# Shaping a nanobody against Sphingomonas VirB7

A phenylalanine on a loop, with methionines from other loops nearby, marks the site studied here on VirB7, a putative type IV secretion system lipoprotein from Sphingomonas. The binder is a nanobody of 126 residues. All structures and outcomes below are computed predictions, not measurements.

Target sequence: MKRSLLALPIAAMLAGCLSTPPPPPAPYRAIGTEPFWNLLIDEHHITFTQMDGQPVQQPTPRPINGIAGEIYQTPRIHVNIVHSRSCSDGMSDRVYPDTVQVDVDGRRFNGCGGL

Starting nanobody: EVQLLESGGGEVQPGGSLRLSCAASGFTGIILGTSWYRQAPGKQREWVSTITLIGKITYAESVKGRFTISRDNAKNTLYLQMSSLRAEDTAVYYCAAMAEEPDENGPGSYGVGFYWGQGTLVTVKP

Structure prediction before any mutation:
């Protein structure tokens, strides 16, 4: 006696139409120590802040994706994110997934991100 | 409710010494690093020295060999020992900190904040 198998309806949907839009991702954060700085990338803006000085804010561009990470390029802020799986911020024993370089108005800042 | 409170400023003769203190209170997250800054009259504020949570110490070139930063973790207090003071060291000295603040909106999401004290005046007499 065969068991009745009810065929579950297969939702045959186009890839872009199968789901509600996901919630916005949490902002991307990076930090460093020489000097103390913080970077925030959200869907609207890249914001670079230092302990002392004016924040620099630019519209978030579409990133350039590579095998090792992502690059964001704007007129004033260039961000290079490398998925190194191991980055120490020199301040804590926390391990970050990413090594981050930020160029702001021609100055280089190094740190960690992805937490 | 986060507070950084500087003390120990005052007047001193050239070649003299002062010790500044900065008491930290009200932090809910980990203090990643603490620094001294100073602002002379009519000038931009400048970085002086940093000590990080794991004890990495750095100095501005203008103060190397004359200033010593230290920290008492039991008291949550940052110190700046200043010696061989010069007229150009006259400034308001600020304690500063960068600290983590746990983000309540999601697990594993952390913000950082920058915090300033109100400053303490150091005057090196001409």
């Amino acid at each position: 006696m065969k068991r009745s198998l009810l065929a579950l309806p297969i939702a045959a949907m186009l890839a872009g139409c199968l789901s509600t839009p996901p919630p916005p991702p949490a902002p991307y954060r990076a930090i460093g120590t020489e000097p103390f700085w913080n970077l925030l990338i959200d869907e609207h803006h890249i914001t670079f802040t230092q302990m002392d000085g004016q924040p620099v804010q630019q519209p978030t561009p579409r990133p350039i994706n590579g095998i090792a990470g992502e690059i964001y390029q704007t007129p004033r802020i260039h961000v290079n994110i490398v998925h190194s799986r191991s980055c120490s911020d020199g301040m804590s024993d926390r391990v970050y997934p990413d090594t981050v370089q930020v160029d702001v108005d021609g100055r280089r800042f190094n740190g960690c991100g992805g937490l | 409710e986060v507070q950084l409170l500087e003390s120990g400023g005052g007047e001193v003769q050239p070649g003299g010494s002062l010790r500044l203190s900065c008491a930290a209170s009200g932090f809910t997250g980990i203090i990643l690093g603490t620094s001294w800054y100073r602002q002379a009259p009519g000038k931009q504020r400048e970085w002086v020295s940093t000590i990080t949570l794991i004890g990495k110490i750095t100095y501005a070139e203008s103060v190397k060999g004359r200033f010593t930063i230290s920290r008492d973790n039991a008291k949550n207090t940052l110190y700046l020992q200043m010696s061989s003071l010069r007229a150009e060291d006259t400034a308001v000295y600020y304690c500063a900190a960068m600290a983590e603040e746990p983000d309540e909106n999601g697990p594993g999401s952390y913000g950082v904040g920058f915090y300033w004290g109100q400053g303490t005046l150091v005057t090196v007499k001409p």

Residues are numbered sequentially along each chain, without an antibody numbering scheme. In the starting model, the nanobody's binding loops (CDR1, CDR2 and CDR3) gather around target Phe36 and Met91. CDR3 also lies across the target's strands, while the framework meets target Met51 and Asp52. Each round compares a variant with the current lead, which at first is the starting design.

## The strand face and CDR1

Round 1. How does Phe114Trp, in CDR3, alter the interaction with the target?

Prediction: The interaction is diminished. Binder Phe114 rests against target Phe36, Trp37, Asn38, Thr49, Gln50 and Met51. With tryptophan there, the nanobody cannot be placed reliably, so its new contacts are unknown. The double ring may be too bulky for this space, and Phe114 stays.

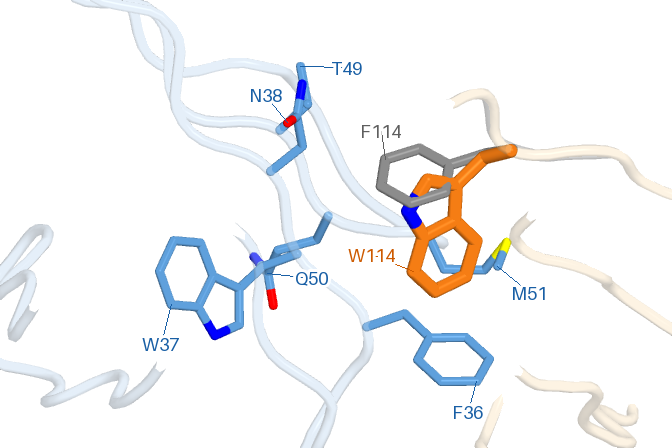
Phe114Trp laid onto the earlier design's pose, with the old side chain gray, the new one orange, and target Phe36, Trp37, Asn38, Thr49, Gln50 and Met51 blue. Here and below, any dashes link polar atoms that lie close in one sampled model; some don't hold up in repeat predictions, and the text doesn't count them.

Round 2. Does Ile31Val, in the binder's CDR1, make it bind better?

Prediction: No, it is expected to bind worse. Binder Ile31 has no steady contact with the target, and the valine variant has no dependable pose, so contacts do not explain the result. The missing methyl group might help support the loop's shape. Isoleucine is kept.

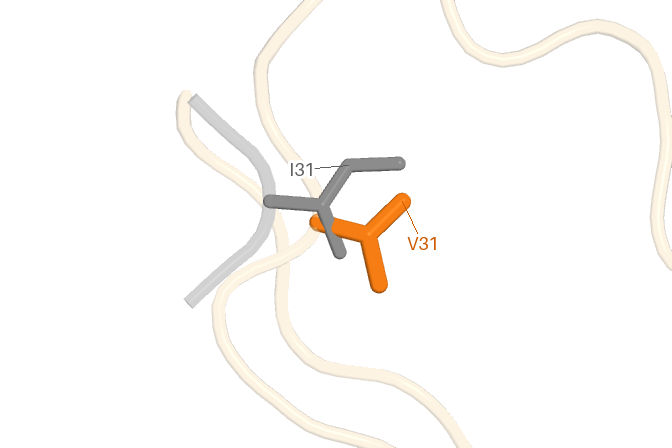
Ile31Val on the binder, with no target residue close enough to be drawn.

Round 3. Is Gly33Asn, also in CDR1, an improvement?

Prediction: Yes, computed binding improves. Binder Gly33 only grazes target Phe36, whereas asparagine settles against both Phe36 and Met91, probably filling space that glycine leaves empty.

Elsewhere, binder Met98 reaches target Ile31, and binder Val112 gains a backbone hydrogen bond to target Asn38. Binder Thr52 and Ile54 let go of target Gly90, and binder Ala96 leaves target Met51. The Asn33 variant becomes the current lead.

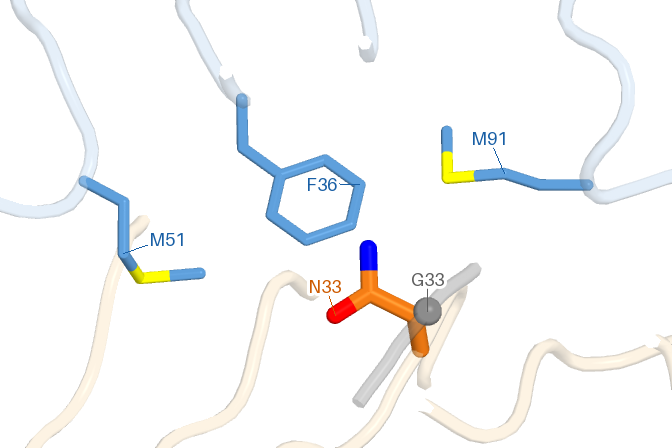
Gly33Asn beside target Phe36, Met51 and Met91.

## CDR3 and the surroundings of target Phe36

Round 4. True or false: Tyr110Glu, in CDR3, makes a weaker binder?

Prediction: True, modelled binding weakens. Tyrosine and glutamate alike only brush target Arg29, so the new negative charge finds no salt bridge. Meanwhile, the bridge that binder Asp103 makes to Arg29 in the current lead disappears. Another acidic group may unsettle this part of the loop, and the change is dropped.

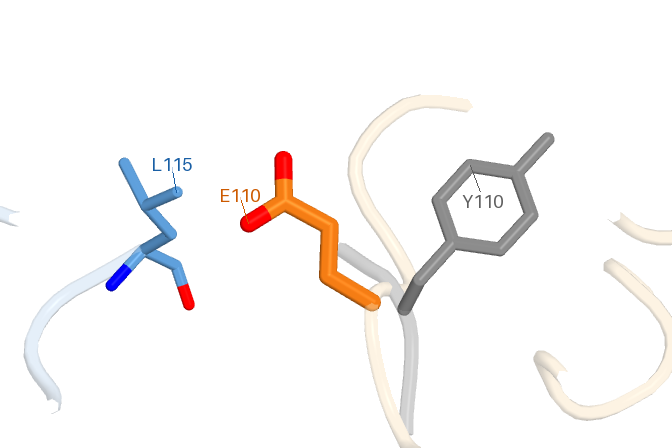
Tyr110Glu shown with target Leu115.

Round 5. Would you expect Met98His, in CDR3, to destabilise the complex?

Prediction: Yes, the complex is predicted to be greatly destabilised. Binder Met98 lies among target Ile31, Phe36 and Met91, a hydrophobic cluster suited to a flexible, nonpolar chain. The variant yields no trustworthy pose, but a rigid, polar histidine ring plausibly fits that cluster poorly. Met98 remains.

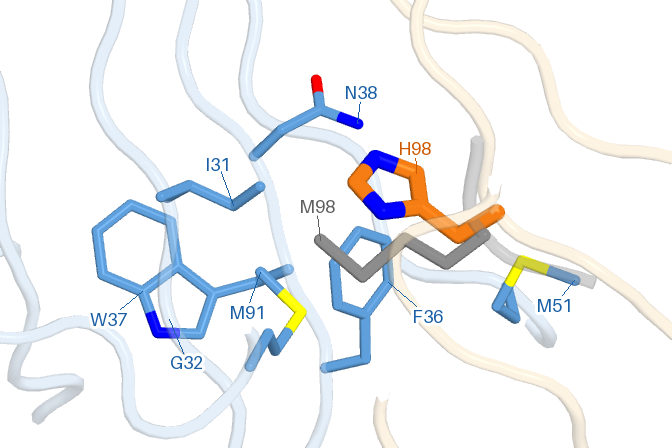
Met98His among target residues including Ile31, Phe36, Met51 and Met91.

Round 6. How do Thr50Tyr in CDR2 and Phe114Ser in CDR3 together alter the interaction?

Prediction: The modelled interaction is diminished. Binder Tyr50 keeps threonine's contact with target Phe36 and adds a hydrogen bond to target Glu34, but Ser114 retains only target Met51 from phenylalanine's broad footprint.

The pose shifts, giving binder Lys56 a salt bridge to Glu34 and costing binder Val112 its backbone bond to target Asn38. Losing the ring at 114 is a likely cause, though the pair does not isolate it. Neither change is kept.

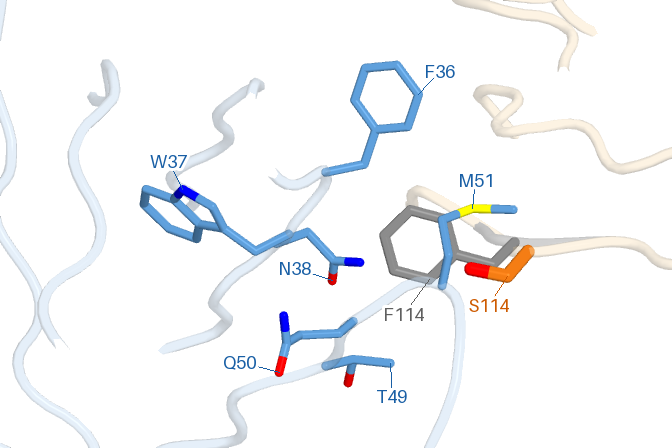
Phe114Ser with target Phe36, Trp37, Asn38, Thr49, Gln50 and Met51.

Round 7. Do Leu32Asp in CDR1 and Thr50Ile in CDR2 make the nanobody bind better?

Prediction: No, it is expected to bind far worse. In the current lead, binder Leu32 leans on target Met91 and binder Thr50 on target Phe36. The variant's placement is too uncertain to read contacts from. A charge beside methionine could be costly, as could a larger side chain beside Phe36, and the effects cannot be separated. Both changes are set aside.

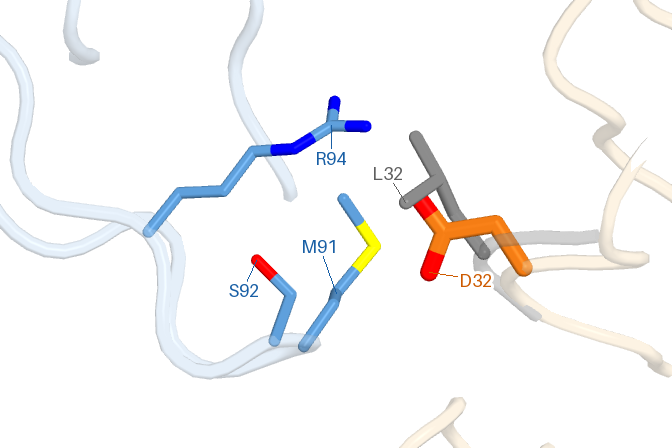
Leu32Asp laid onto the earlier design's pose, near target Met91, Ser92 and Arg94.

Round 8. Is the combination of Asn33Met in CDR1 and Val112Leu in CDR3 an improvement?

Prediction: No, it is a regression in computed binding. Binder Met33 keeps target Phe36 and Met91 and extends to Met51. Binder Leu112 still touches target Ile31, but lies against target Asn38 without valine's backbone hydrogen bond. Crowding or the lost bond may outweigh the added contact, though neither change can be blamed alone. The current lead stands.

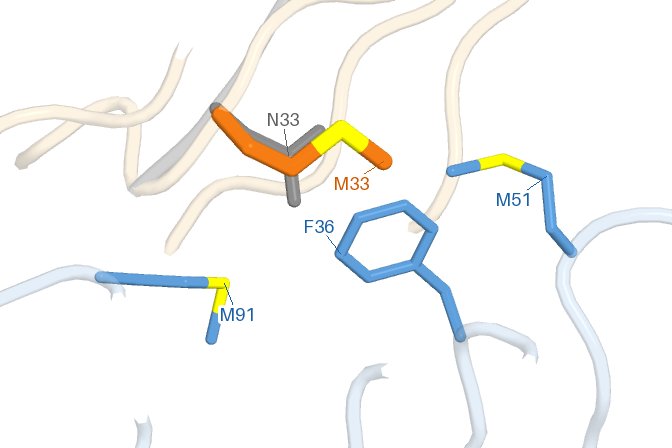
Asn33Met beside target Phe36, Met51 and Met91.

## The edge around target Pro27 and Arg29

Round 9. True or false: Gly106Tyr, in CDR3, makes a weaker binder?

Prediction: False, predicted binding becomes far stronger. Binder Gly106 has no lasting contact with the target, while tyrosine reaches target Pro27 and Asp42. Aromatic rings often sit well against proline, and this one seems to extend the interface onto unused surface. Tyr106 joins Asn33 in the current lead.

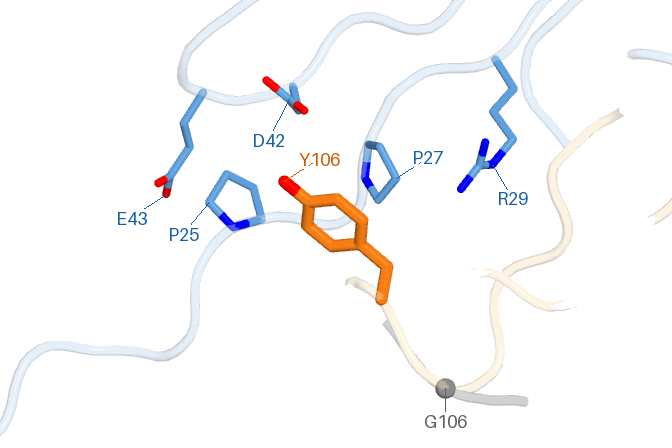
Gly106Tyr, with the old binder laid onto the new pose, near target Pro25, Pro27, Arg29, Asp42 and Glu43.

Round 10. Would you expect Tyr110Pro with Val112Ile, both in CDR3, to destabilise the complex?

Prediction: No, the complex is likely stabilised. Binder Pro110 preserves the backbone hydrogen bond to target Arg29 that Tyr110 makes in the current lead. Binder Ile112 keeps target Ile31 and trades valine's backbone bond to target Asn38 for packing against it.

Binder Ser109 also gains contact with target Pro27 and a backbone bond to Arg29. Proline may stiffen the loop helpfully and isoleucine may fill its space better, but neither is tested alone. Both are carried forward.

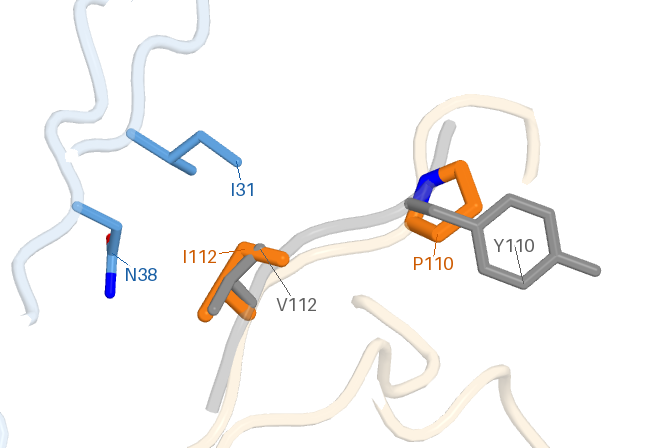
Val112Ile and Tyr110Pro with target Ile31 and Asn38.

Round 11. How does Asp103Lys, in CDR3, alter the interaction?

Prediction: The computed interaction is diminished. Binder Asp103 forms a salt bridge with target Arg29, whereas lysine, positive like the arginine, finds no steady partner. Binder Tyr106 loses its hold on target Asp42, and binder Ser109 leaves target Pro27, although binder Ile112 gains a backbone bond to target Asn38. Reversing the charge appears to disturb the neighbouring stretch of loop, so Asp103 stays.

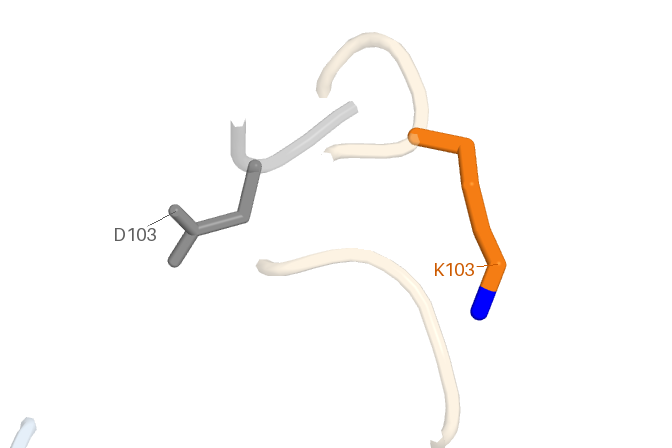
Asp103Lys, with the old binder laid onto the new pose and no target residue near enough to be drawn.

## Between target Phe36 and Met91

Round 12. Does Asn33Trp, in CDR1, make the nanobody bind better?

Prediction: No, it is expected to bind much worse. Like methionine earlier, binder Trp33 touches target Met51 as well as Phe36 and Met91. However, binder Met98 loses Phe36, and framework Trp116 no longer rests on target Asp52. The large ring probably displaces its neighbours, which suggests that position 33 has room for only a modest side chain. Asn33 is retained.

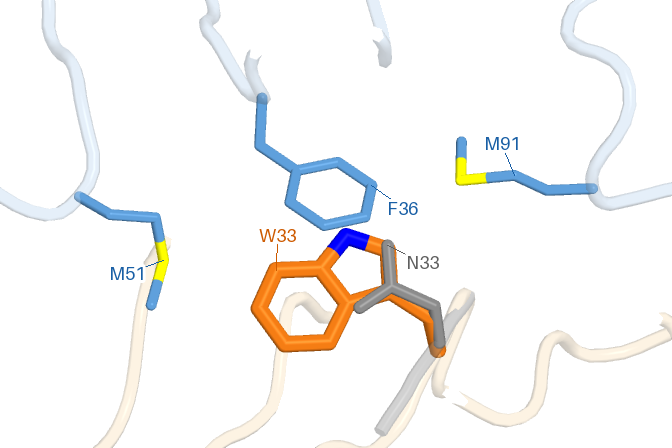
Asn33Trp beside target Phe36, Met51 and Met91.

Round 13. Is Thr52Leu, in CDR2, an improvement?

Prediction: No, modelled binding declines. Binder Thr52 touches target Met91, and leucine adds target Phe36. Binder Ile112 also gains a backbone bond to target Asn38, but the hydrogen bond between the backbones of binder Leu53 and target Met91 is lost. The longer side chain may push CDR2 out of line with the target loop. Threonine stays.

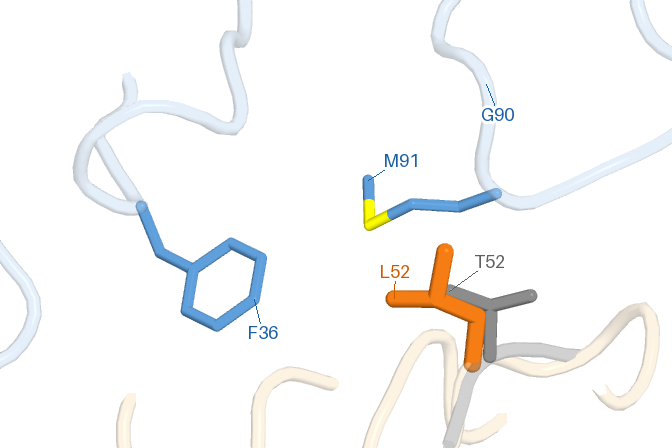
Thr52Leu with target Phe36, Gly90 and Met91.

## CDR3 along the proline-rich stretch and the strands

Round 14. True or false: Tyr106Trp, in CDR3, makes a weaker binder?

Prediction: False, predicted binding barely shifts. In the current lead, binder Tyr106 lies against target Pro24, Pro27 and Asp42 and hydrogen bonds to Asp42. Tryptophan covers target Ala26, Pro27 and Asp42 without that bond, and binder Ser109 slips off Pro27. Either aromatic side chain seems able to serve this surface. The current lead keeps tyrosine.

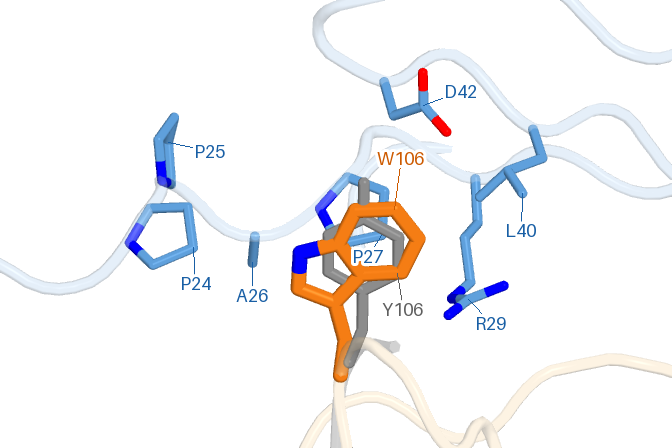
Tyr106Trp among target residues including Pro24, Ala26, Pro27 and Asp42.

Round 15. Would you expect Ser109Glu, in CDR3, to destabilise the complex?

Prediction: Yes, the complex is likely destabilised. Binder Ser109 nestles against target Pro27 and holds target Arg29 through a backbone hydrogen bond and a further hydrogen bond. Glutamate keeps only the backbone bond and forms no salt bridge. A small polar group apparently fits here better than a long charged one, so Ser109 remains.

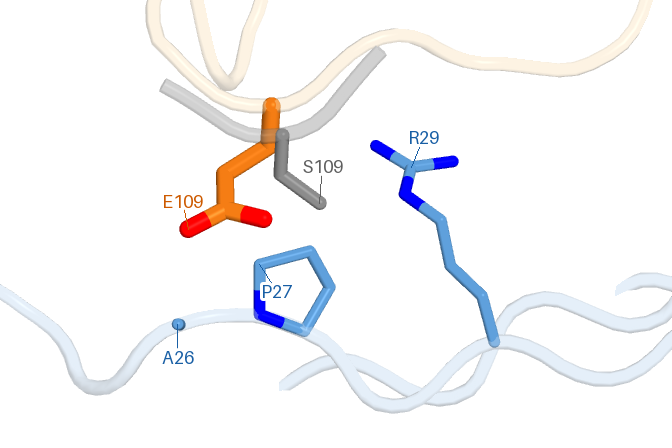
Ser109Glu beside target Ala26, Pro27 and Arg29.

Round 16. How does Phe114Val, in CDR3, alter the interaction?

Prediction: The modelled interaction is sharply diminished. Binder Phe114 spans target Phe36, Trp37, Thr49, Gln50 and Met51, while valine reaches only Met51. Binder Met98 picks up Met51 too, without making up the loss. Valine is hydrophobic but presumably too short to replace the ring, and Phe114 is kept.

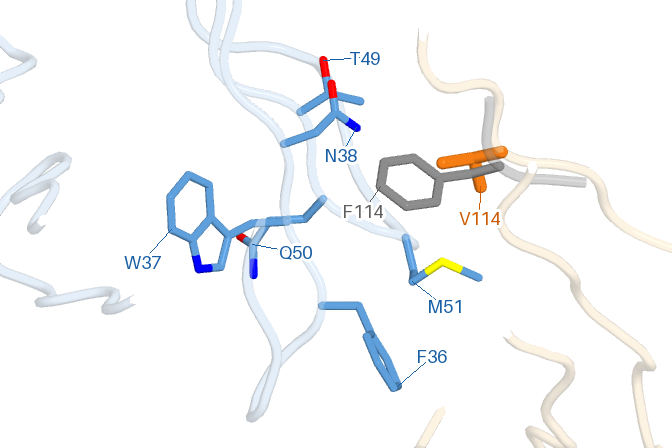
Phe114Val with target Phe36, Trp37, Asn38, Thr49, Gln50 and Met51.

Round 17. Do Ile57Thr in CDR2 and Pro110Lys in CDR3 make the nanobody bind better?

Prediction: No, it is expected to bind worse. Binder position 57 has no steady target contact with either side chain. Binder Lys110 keeps the backbone bond to target Arg29, but neighbouring Ser109 loses its own, along with its contact with target Pro27. This fits the idea that proline shapes the loop, although an effect of Ile57Thr cannot be excluded. Neither change is adopted.

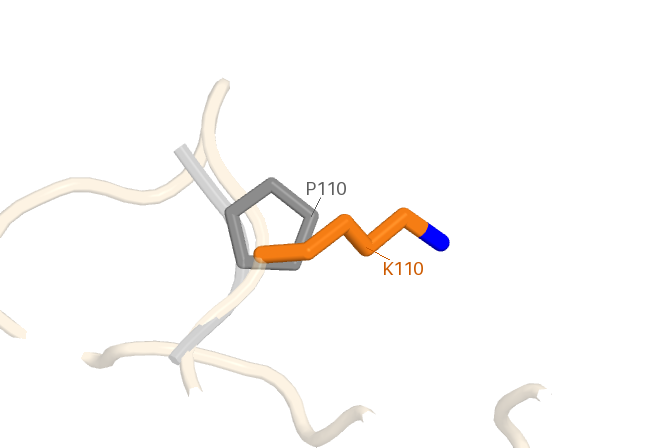
Pro110Lys, with no target residue close enough to be drawn.

## The whole interface

The best design in the series is the round 10 variant, carrying Gly33Asn, Gly106Tyr, Tyr110Pro and Val112Ile. It is predicted to bind far better than the start, and its interface is modelled with confidence.

Final nanobody: EVQLLESGGGEVQPGGSLRLSCAASGFTGIILNTSWYRQAPGKQREWVSTITLIGKITYAESVKGRFTISRDNAKNTLYLQMSSLRAEDTAVYYCAAMAEEPDENYPGSPGIGFYWGQGTLVTVKP

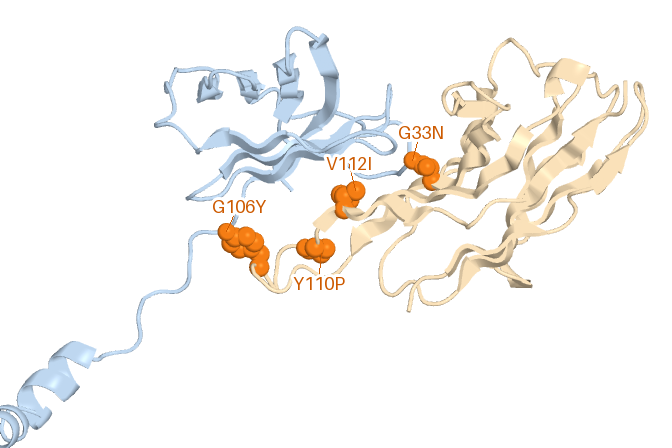
The final complex, with the target pale blue, the binder pale orange and the side chains that differ from the start as orange spheres.

At the centre of the site, the predictions favor closely fitted side chains: binder Phe114 across the strands, flexible Met98 among target Ile31, Phe36 and Met91, and a modest asparagine at binder position 33. Around them, binder Leu32, Thr52 and the CDR2 backbone hold target Met91, while framework Tyr37, Arg45 and Trp116 meet target Met51 and Asp52.

At the edge, they favor tyrosine or tryptophan at binder position 106 against target Pro27, with acidic Asp103 and small, polar Ser109 engaging target Arg29. Binder Pro110 and Ile112 are favored as a pair, and binder Ile31 is preferred to valine despite making no steady contact.

The predictions argue against shrinking or enlarging binder Phe114, placing histidine at 98, adding bulk beyond Asn33 or Thr52, and reversing the charge at 103. They also disfavor glutamate at 109 or 110, even with an arginine nearby. On this target, an added contact seems to help most when it fills free space without crowding the packing already there.